Editing a nanobody against a Lachnospiraceae SMI1/KNR4 family protein

Target, an SMI1/KNR4 family protein from Lachnospiraceae: MIDELVLRYLSLSDKLRNGYKNSLGIASHTWNETLSRIIPVVPEAFRAIYGKIAGTYRNIGNQKYMDFVPGYRLIHIEELENEYHTLLHMLVLDDISEAEIRAIMPLLADGSSCYICYVETKNNEEAIFHYSPHEGLQMMHTSIELFFKTIIAFYQKGVFYLDQDGFLDYDFEQEGLIGAEYNPGIDYWTE

Starting nanobody, numbered sequentially along the chain: QVQLQESGGGLVQAGGSLRLSCAASGSIFSNTDMGWYRQAPGKLRELVAAIYPPGSTFYADSVKGRFTISRDNAKNTVYLQMNSLKAEDTAVYYCNAIDPVLTLLSAYWGQGTQVTVSS

Here is the predicted structure of the unmutated complex.
Amino acid sequence: MIDELVLRYLSLSDKLRNGYKNSLGIASHTWNETLSRIIPVVPEAFRAIYGKIAGTYRNIGNQKYMDFVPGYRLIHIEELENEYHTLLHMLVLDDISEAEIRAIMPLLADGSSCYICYVETKNNEEAIFHYSPHEGLQMMHTSIELFFKTIIAFYQKGVFYLDQDGFLDYDFEQEGLIGAEYNPGIDYWTE
Amino acid sequence: QVQLQESGGGLVQAGGSLRLSCAASGSIFSNTDMGWYRQAPGKLRELVAAIYPPGSTFYADSVKGRFTISRDNAKNTVYLQMNSLKAEDTAVYYCNAIDPVLTLLSAYWGQGTQVTVSS
Repeated sequence: MIDELVLRYLSLSDKLRNGYKNSLGIASHTWNETLSRIIPVVPEAFRAIYGKIAGTYRNIGNQKYMDFVPGYRLIHIEELENEYHTLLHMLVLDDISEAEIRAIMPLLADGSSCYICYVETKNNEEAIFHYSPHEGLQMMHTSIELFFKTIIAFYQKGVFYLDQDGFLDYDFEQEGLIGAEYNPGIDYWTE
Repeated sequence: QVQLQESGGGLVQAGGSLRLSCAASGSIFSNTDMGWYRQAPGKLRELVAAIYPPGSTFYADSVKGRFTISRDNAKNTVYLQMNSLKAEDTAVYYCNAIDPVLTLLSAYWGQGTQVTVSS
């Protein structure tokens, strides 16, 4: 199920940016060992992603391949452990009152201190949250499946597009409308 | 239970140096994330520097090039070398430890040590 969505994302994103799928690399030989050092039971979402691709280095040479979605790269598996520790130190200053979190893992990172995170609650429910130092954690999706369906829709409907210089960009108004359609009742999409 | 004890604070003239130490007691040091935070009067506590296993570091932009974090696992101690001190560095400095295997609520704080930089 998640595997098909990952493959669909890779096809659509590569069609928009020729060579982007190749820029994500292939699964690292040690991806499972790396993830197991952070979280003992590797989530199916991370297996479905890092079992296929490696991600994007913070200092990728061709900046046109930076963004998995506008503003956010998929964290390269070799950087994931360091980004996890950075996130923990940022979270220690925040009041995490949203849900009782059992585990939190960064999945996407911007060029600064913001993350899109995979969360597991103590009730064994998954969710996708946005983290920023100023706002803390805000729910974006109630599952990794909805995360992928939402961003696939953004690629399919032209919400994500290339600017005149070939960088990934997006239609802010359409992102909000379509995001809210795919994620009803989630305040992130309605501002 | 982990206890953290900071030392090395004091009064120093601008341009001077201090070395802060944080000694950890208890059993969790070798896989622990360690950090230095500071809080100036009337300001929020902020992250200054952190060190993660196996030795990766983070520095706030305001201290990059001037401060160096390090750890000595044999002594269960983390250090903050502060060079080229400025009046803006005046604050109470806190040591923090996070056990990355446990929940985020397992963060441990020291009592703090005062650093005062005079002009």

All structures and binding effects described here are computed predictions, and none comes from an experiment.

What does p.Ile98Trp + p.Pro100Thr, in the binder's CDR3, do to the starting design?

Result: Computed binding goes down. Binder Ile98 originally rests against target Leu88, His89 and Val92, while binder Pro100 touches target His85 and makes a backbone hydrogen bond to target Tyr84. The variant has no reliable pose. Tryptophan may be too bulky here, but the two edits cannot be judged separately. The starting sequence remains the working design.

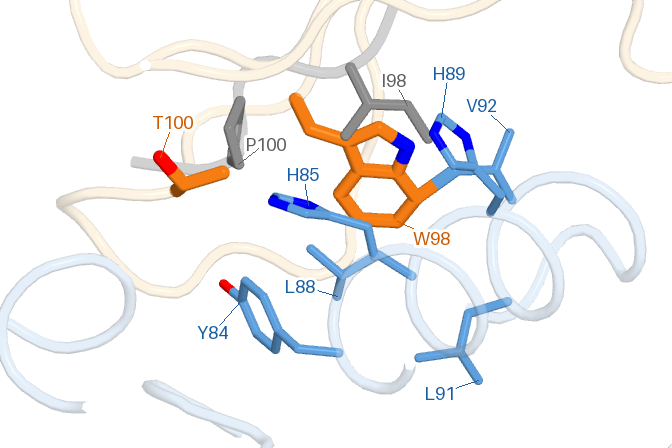
The p.Ile98Trp + p.Pro100Thr edits, with old side chains gray, new ones orange, and target Tyr84, His85, Leu88, His89 and Val92 blue. These views use one predicted model apiece and draw its polar contacts as dashes; some don't hold up in repeat predictions, and the text doesn't count them.

How does the binder fare with p.Gly35Arg in CDR1?

Result: The variant ranks lower and is set aside. Binder Gly35 only grazes target His89, and with arginine the complex cannot be placed with confidence. Glycine has no side chain, so a long, charged replacement probably crowds the binder residues that surround this histidine.

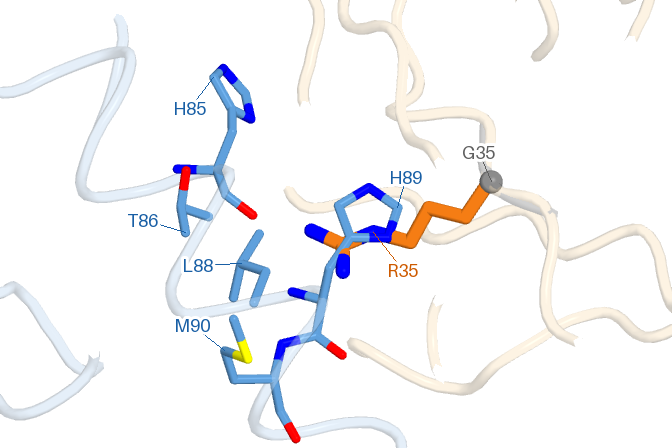
The p.Gly35Arg edit overlaid on the earlier pose, with target His85, Thr86, Leu88, His89 and Met90.

What follows from p.Phe58Tyr, which adds a hydroxyl to a CDR2 ring?

Result: Computed binding goes up, and the edit enters the working design. Binder Phe58 lies against target Met90, whereas Tyr58 reaches both Met90 and Thr86. Elsewhere, binder Leu104 gains a contact with target Ile96. Tyrosine plausibly suits this mixed surface by keeping a ring for the methionine while offering a polar edge near the threonine.

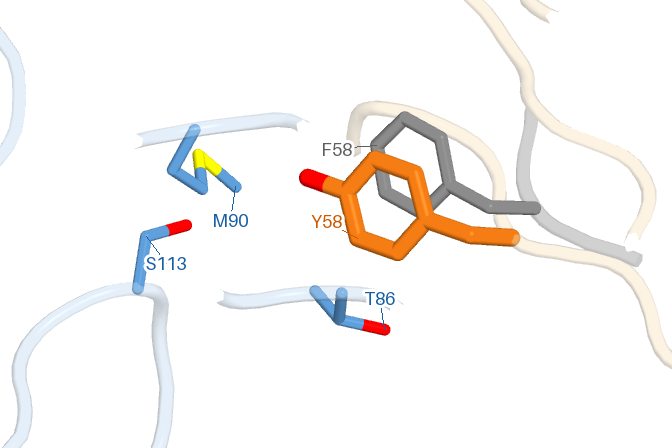
The p.Phe58Tyr edit with target Thr86, Met90 and Ser113.

Where does a variant with p.Ser56Arg in CDR2 rank?

Result: It ranks lower than the working design, so serine stays. Binder Ser56 hydrogen-bonds to target Asn82, and no dependable arrangement emerges for the arginine variant. Arginine can also donate hydrogen bonds, but its length or positive charge may fit poorly at this spot.

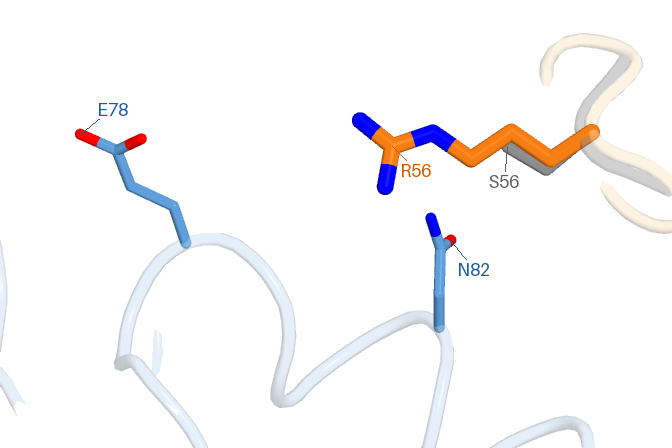
The p.Ser56Arg edit overlaid on the earlier pose, with target Glu78 and Asn82.

What is the effect of p.Met34Asp in CDR1?

Result: The variant is expected to be a much weaker binder and is dropped. Binder Met34 hardly meets target His89, and the variant's placement is uncertain, so contacts do not explain the loss. This position usually points into a nanobody's core, where a buried charge could disturb the fold that supports the binding surface.

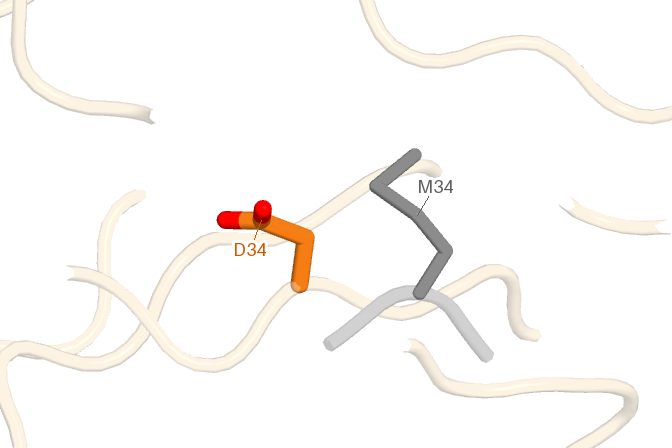
The p.Met34Asp edit, with no target residue near enough to draw.

How does p.Asp33Ala, next door in CDR1, compare with the working design?

Result: It underperforms in silico by a wide margin, and aspartate is retained. Binder Asp33 hydrogen-bonds to target His85 and sits against both His85 and His89. The alanine variant yields no trustworthy pose. A methyl group cannot accept a hydrogen bond, which suggests that the carboxylate is an important partner for these histidines.

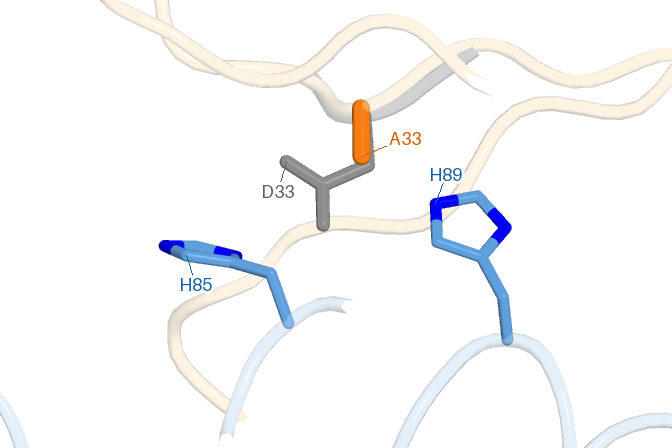
The p.Asp33Ala edit overlaid on the earlier pose, with target His85 and His89.

What happens when p.Tyr58His puts a different ring in CDR2?

Result: Computed binding goes down, so Tyr58 is kept. The binder's tyrosine contacts target Thr86 and Met90, while the histidine's contacts cannot be assigned reliably. Its smaller, more polar ring probably covers this patch less well.

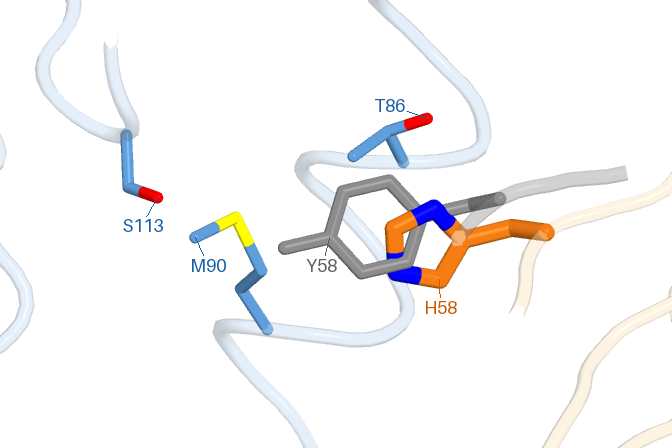
The p.Tyr58His edit with target Thr86, Met90 and Ser113.

How does p.Asp33Asn + p.Asn96Tyr, spanning CDR1 and CDR3, turn out?

Result: The variant ranks far lower, and neither edit is carried forward. Binder Asp33 had a hydrogen bond to target His85, while binder Asn96 only brushed target His89 and Val92. The new complex is too uncertain to interpret. Losing the charge at position 33 could be responsible, as could adding a large ring at position 96.

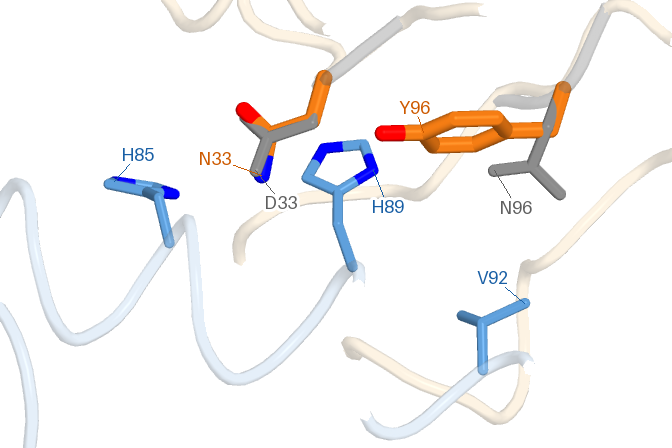
The p.Asp33Asn + p.Asn96Tyr edits overlaid on the earlier pose, with target His85, His89 and Val92.

What comes of p.Ser56Gln + p.Pro100Leu, in CDR2 and CDR3?

Result: Computed binding goes down sharply, leaving the working design unchanged. Beforehand, binder Ser56 hydrogen-bonds to target Asn82, and binder Pro100 engages target Tyr84 and His85. Afterwards, no convincing pose is found. Both variants that replace Pro100 lose ground, hinting that proline's rigidity helps shape CDR3, but each has a second edit that could account for the loss.

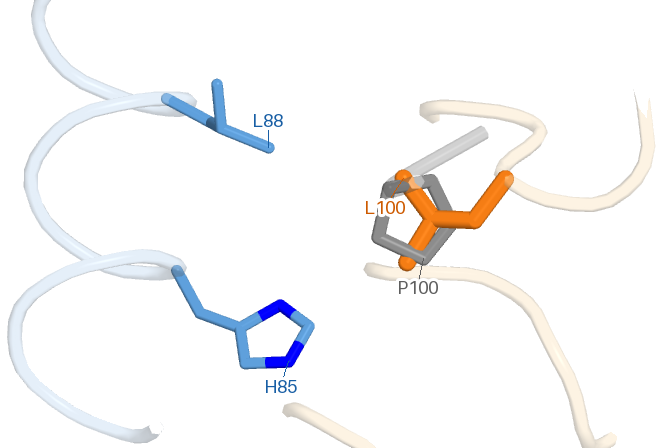
The p.Pro100Leu edit overlaid on the earlier pose, with target His85 and Leu88.

What does p.Ile98Asn do on its own in CDR3?

Result: A much weaker binder is expected, and isoleucine stays. In the working design, binder Ile98 leans on target His89 and Val92, whereas the variant cannot be positioned reliably. Asparagine is fairly close in size but polar, so the likely cost is the loss of a hydrophobic contact beside the valine.

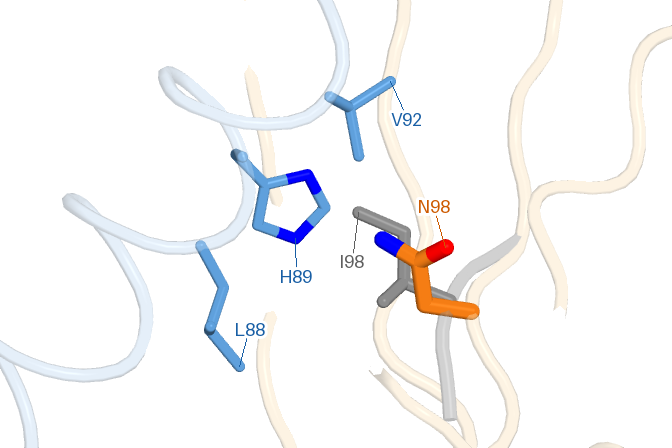
The p.Ile98Asn edit overlaid on the earlier pose, with target Leu88, His89 and Val92.

How does the binder respond to p.Tyr52Phe + p.Pro54Asn in CDR2?

Result: The variant outperforms in silico by a wide margin, and both edits join Tyr58 in the working design. Just before the change, binder Tyr52 contacts target His85, while Phe52 spreads across target Asn82, His85, Thr86 and His89. Binder Pro54 has no lasting contact, but Asn54 hydrogen-bonds to target Asn82. Binder Pro53 also comes to rest on target His85. Removing the hydroxyl may let the ring settle closer, and replacing proline may relax the loop while adding a polar partner. Neither edit can be given the credit alone.

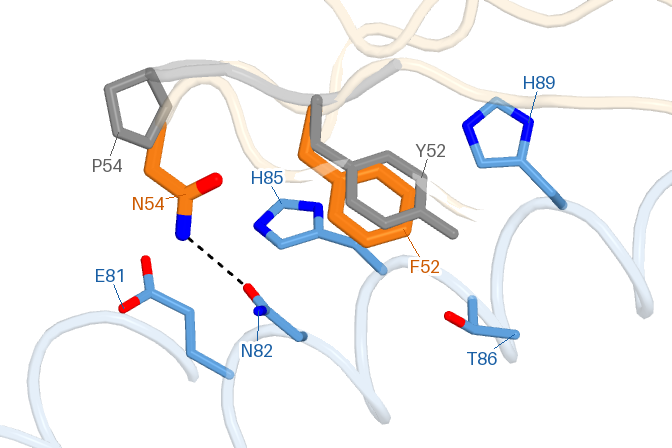
The p.Tyr52Phe + p.Pro54Asn edits with target Glu81, Asn82, His85, Thr86 and His89.

Where does p.Ser106Thr, in CDR3, place the design?

Result: It ranks higher, and the edit is carried forward. Neither serine nor threonine at binder position 106 touches the target consistently. Elsewhere, binder Tyr37 gains a contact with target Val92, and binder Tyr58 loses its contact with target Met90. These shifts do not clearly explain the gain, though a branched side chain might steady the loop.

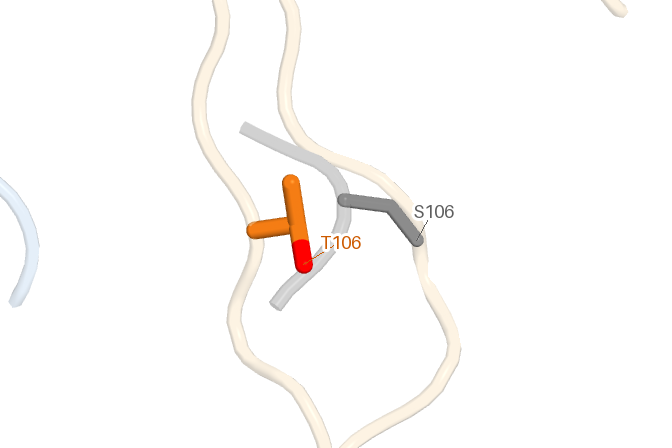
The p.Ser106Thr edit, with no target residue near enough to draw.

What is the outcome of p.Ala50Leu + p.Leu102Phe, in CDR2 and CDR3?

Result: The variant ranks far lower and is discarded. Binder Ala50 sits against target His89, while binder Leu102 has no regular partner on the target. The edited binder lacks a credible pose. Leucine may overfill the space beside the histidine, although an effect of Phe102 cannot be excluded.

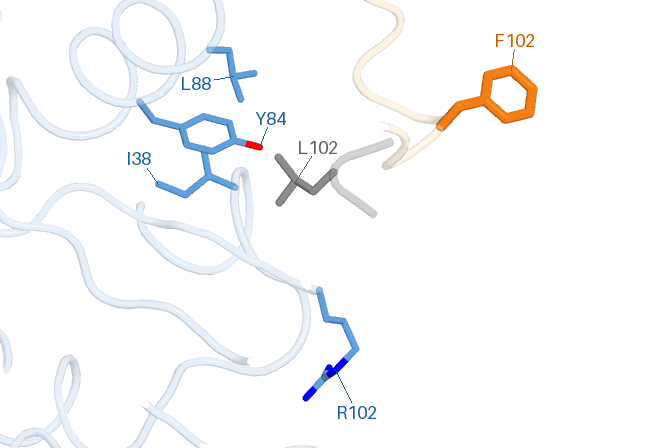
The p.Leu102Phe edit overlaid on the earlier pose, with target Ile38, Tyr84, Leu88 and Arg102.

How does p.Ile98Tyr in CDR3 compare with the working design?

Result: Computed binding goes down steeply, so Ile98 remains. The binder's isoleucine fits against target Leu88, His89 and Val92, and the tyrosine variant has no well-defined placement. Together with the asparagine and tryptophan variants, this suggests that the site needs both hydrophobic character and moderate size.

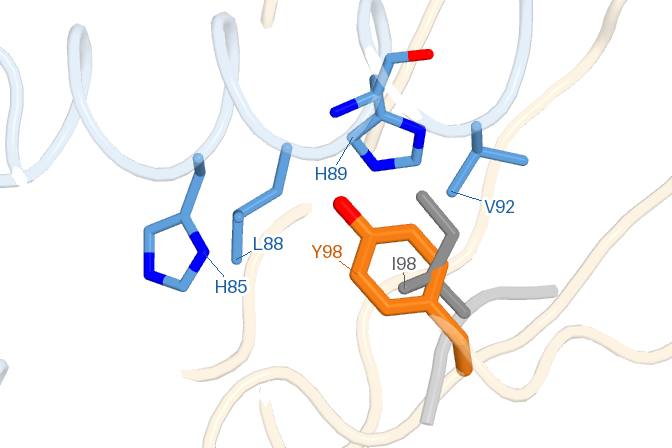
The p.Ile98Tyr edit with target His85, Leu88, His89 and Val92.

What happens with p.Ser56Gly in CDR2?

Result: Computed binding is about the same, and the working design keeps serine. The hydrogen bond from binder Ser56 to target Asn82 gives way to a glancing touch, while binder Tyr58 regains target Met90. The serine's bond therefore seems dispensable here, perhaps because binder Asn54 also engages the same asparagine.

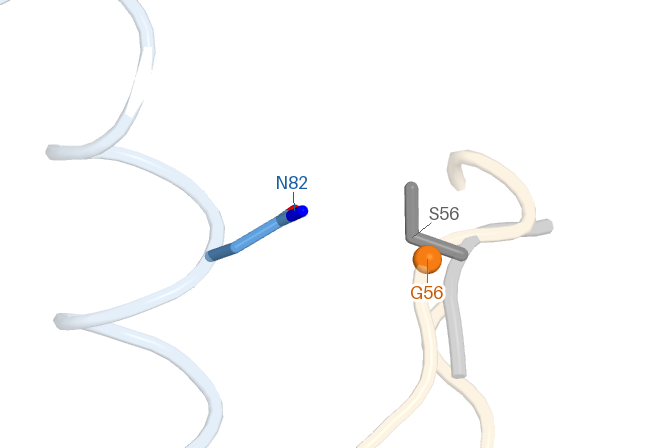
The p.Ser56Gly edit with target Asn82.

How does the binder fare with p.Phe52Leu in CDR2?

Result: It underperforms heavily in silico, and phenylalanine is retained. Binder Phe52 spans target Asn82, His85, Thr86 and His89, while the leucine variant cannot be modelled in place with confidence. Hydrophobicity alone appears insufficient, since leucine lacks the broad, flat face that a ring can present to histidines.

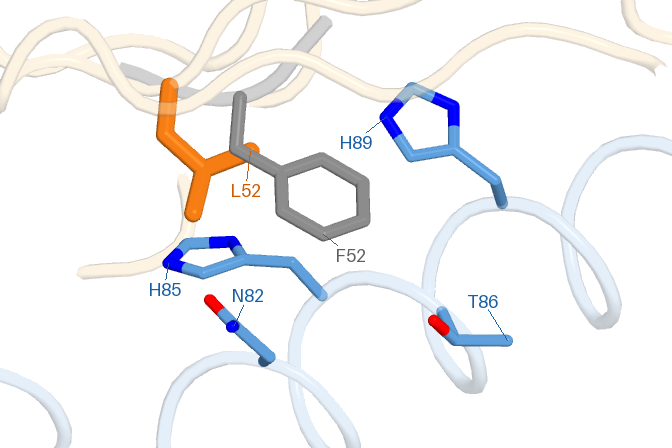
The p.Phe52Leu edit with target Asn82, His85, Thr86 and His89.

What follows from p.Asp33Glu + p.Ser56Asn, in CDR1 and CDR2?

Result: The variant ranks about level with the working design and is not adopted. Like Asp33, binder Glu33 hydrogen-bonds to target His85 and His89, though it packs closely only with His85. Binder Asn56 preserves the hydrogen bond to target Asn82 and also lies against it. Keeping an acid at position 33 may matter more than its exact length, although the two edits could offset each other.

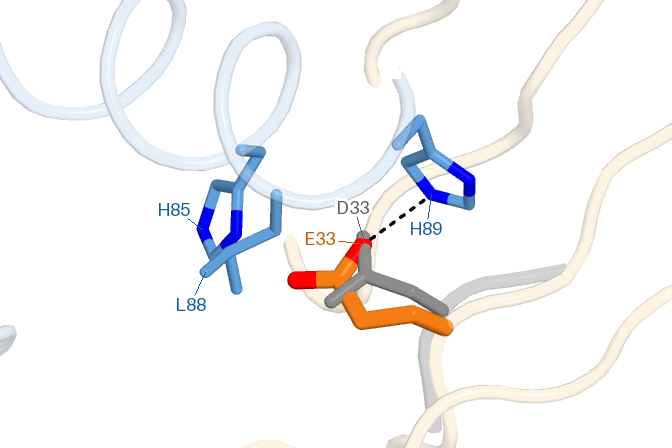
The p.Asp33Glu edit with target His85, Leu88 and His89.

The best design overall carries p.Tyr52Phe + p.Pro54Asn + p.Phe58Tyr + p.Ser106Thr. It is expected to be a much stronger binder than the starting nanobody, and its interface is predicted with confidence.

Final sequence: QVQLQESGGGLVQAGGSLRLSCAASGSIFSNTDMGWYRQAPGKLRELVAAIFPNGSTYYADSVKGRFTISRDNAKNTVYLQMNSLKAEDTAVYYCNAIDPVLTLLTAYWGQGTQVTVSS

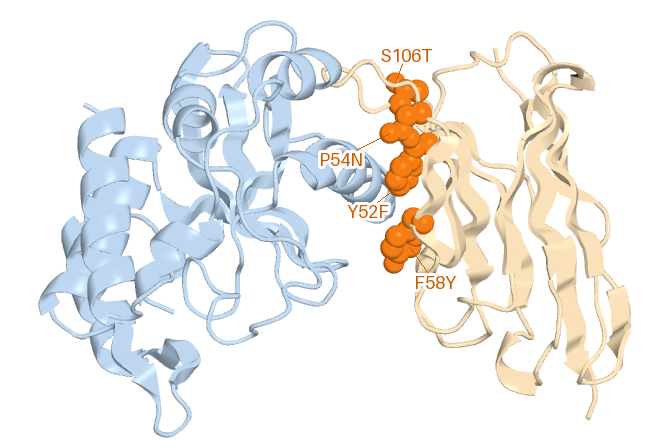
The whole final complex, with the target pale blue, the binder pale orange, and side chains that differ from the start as orange spheres.

The predictions favor a binder that surrounds His85 and His89 on the target's helix. On the binder, that means an acidic side chain at position 33 and an aromatic ring at 52, with phenylalanine at 52 and asparagine at 54 the best pairing tried. Binder Asn54 supplies a hydrogen bond to target Asn82, and tyrosine is the preferred ring at binder position 58, beside target Thr86. Small residues appear to suit binder positions 35 and 50, while position 56 accepts serine, glycine or, alongside Glu33, asparagine.

Farther along the helix, target Leu88, Leu91, Val92 and Leu93 offer a hydrophobic surface, and the predictions favor a compact, nonpolar isoleucine at binder position 98. Binder Leu105 and Ala107 help cover this surface, as do framework residues Tyr37, Arg45 and Trp109, with Tyr37 also hydrogen-bonding to target His89. No edit tests those supporting residues. Threonine is favored at binder position 106, apparently for indirect reasons.

The changes to avoid, by these predictions, are removing the acid at binder position 33, putting aspartate at 34 or arginine at 35 or 56, trading the ring at 52 for leucine or the one at 58 for histidine, and placing a polar or bulky aromatic side chain at 98.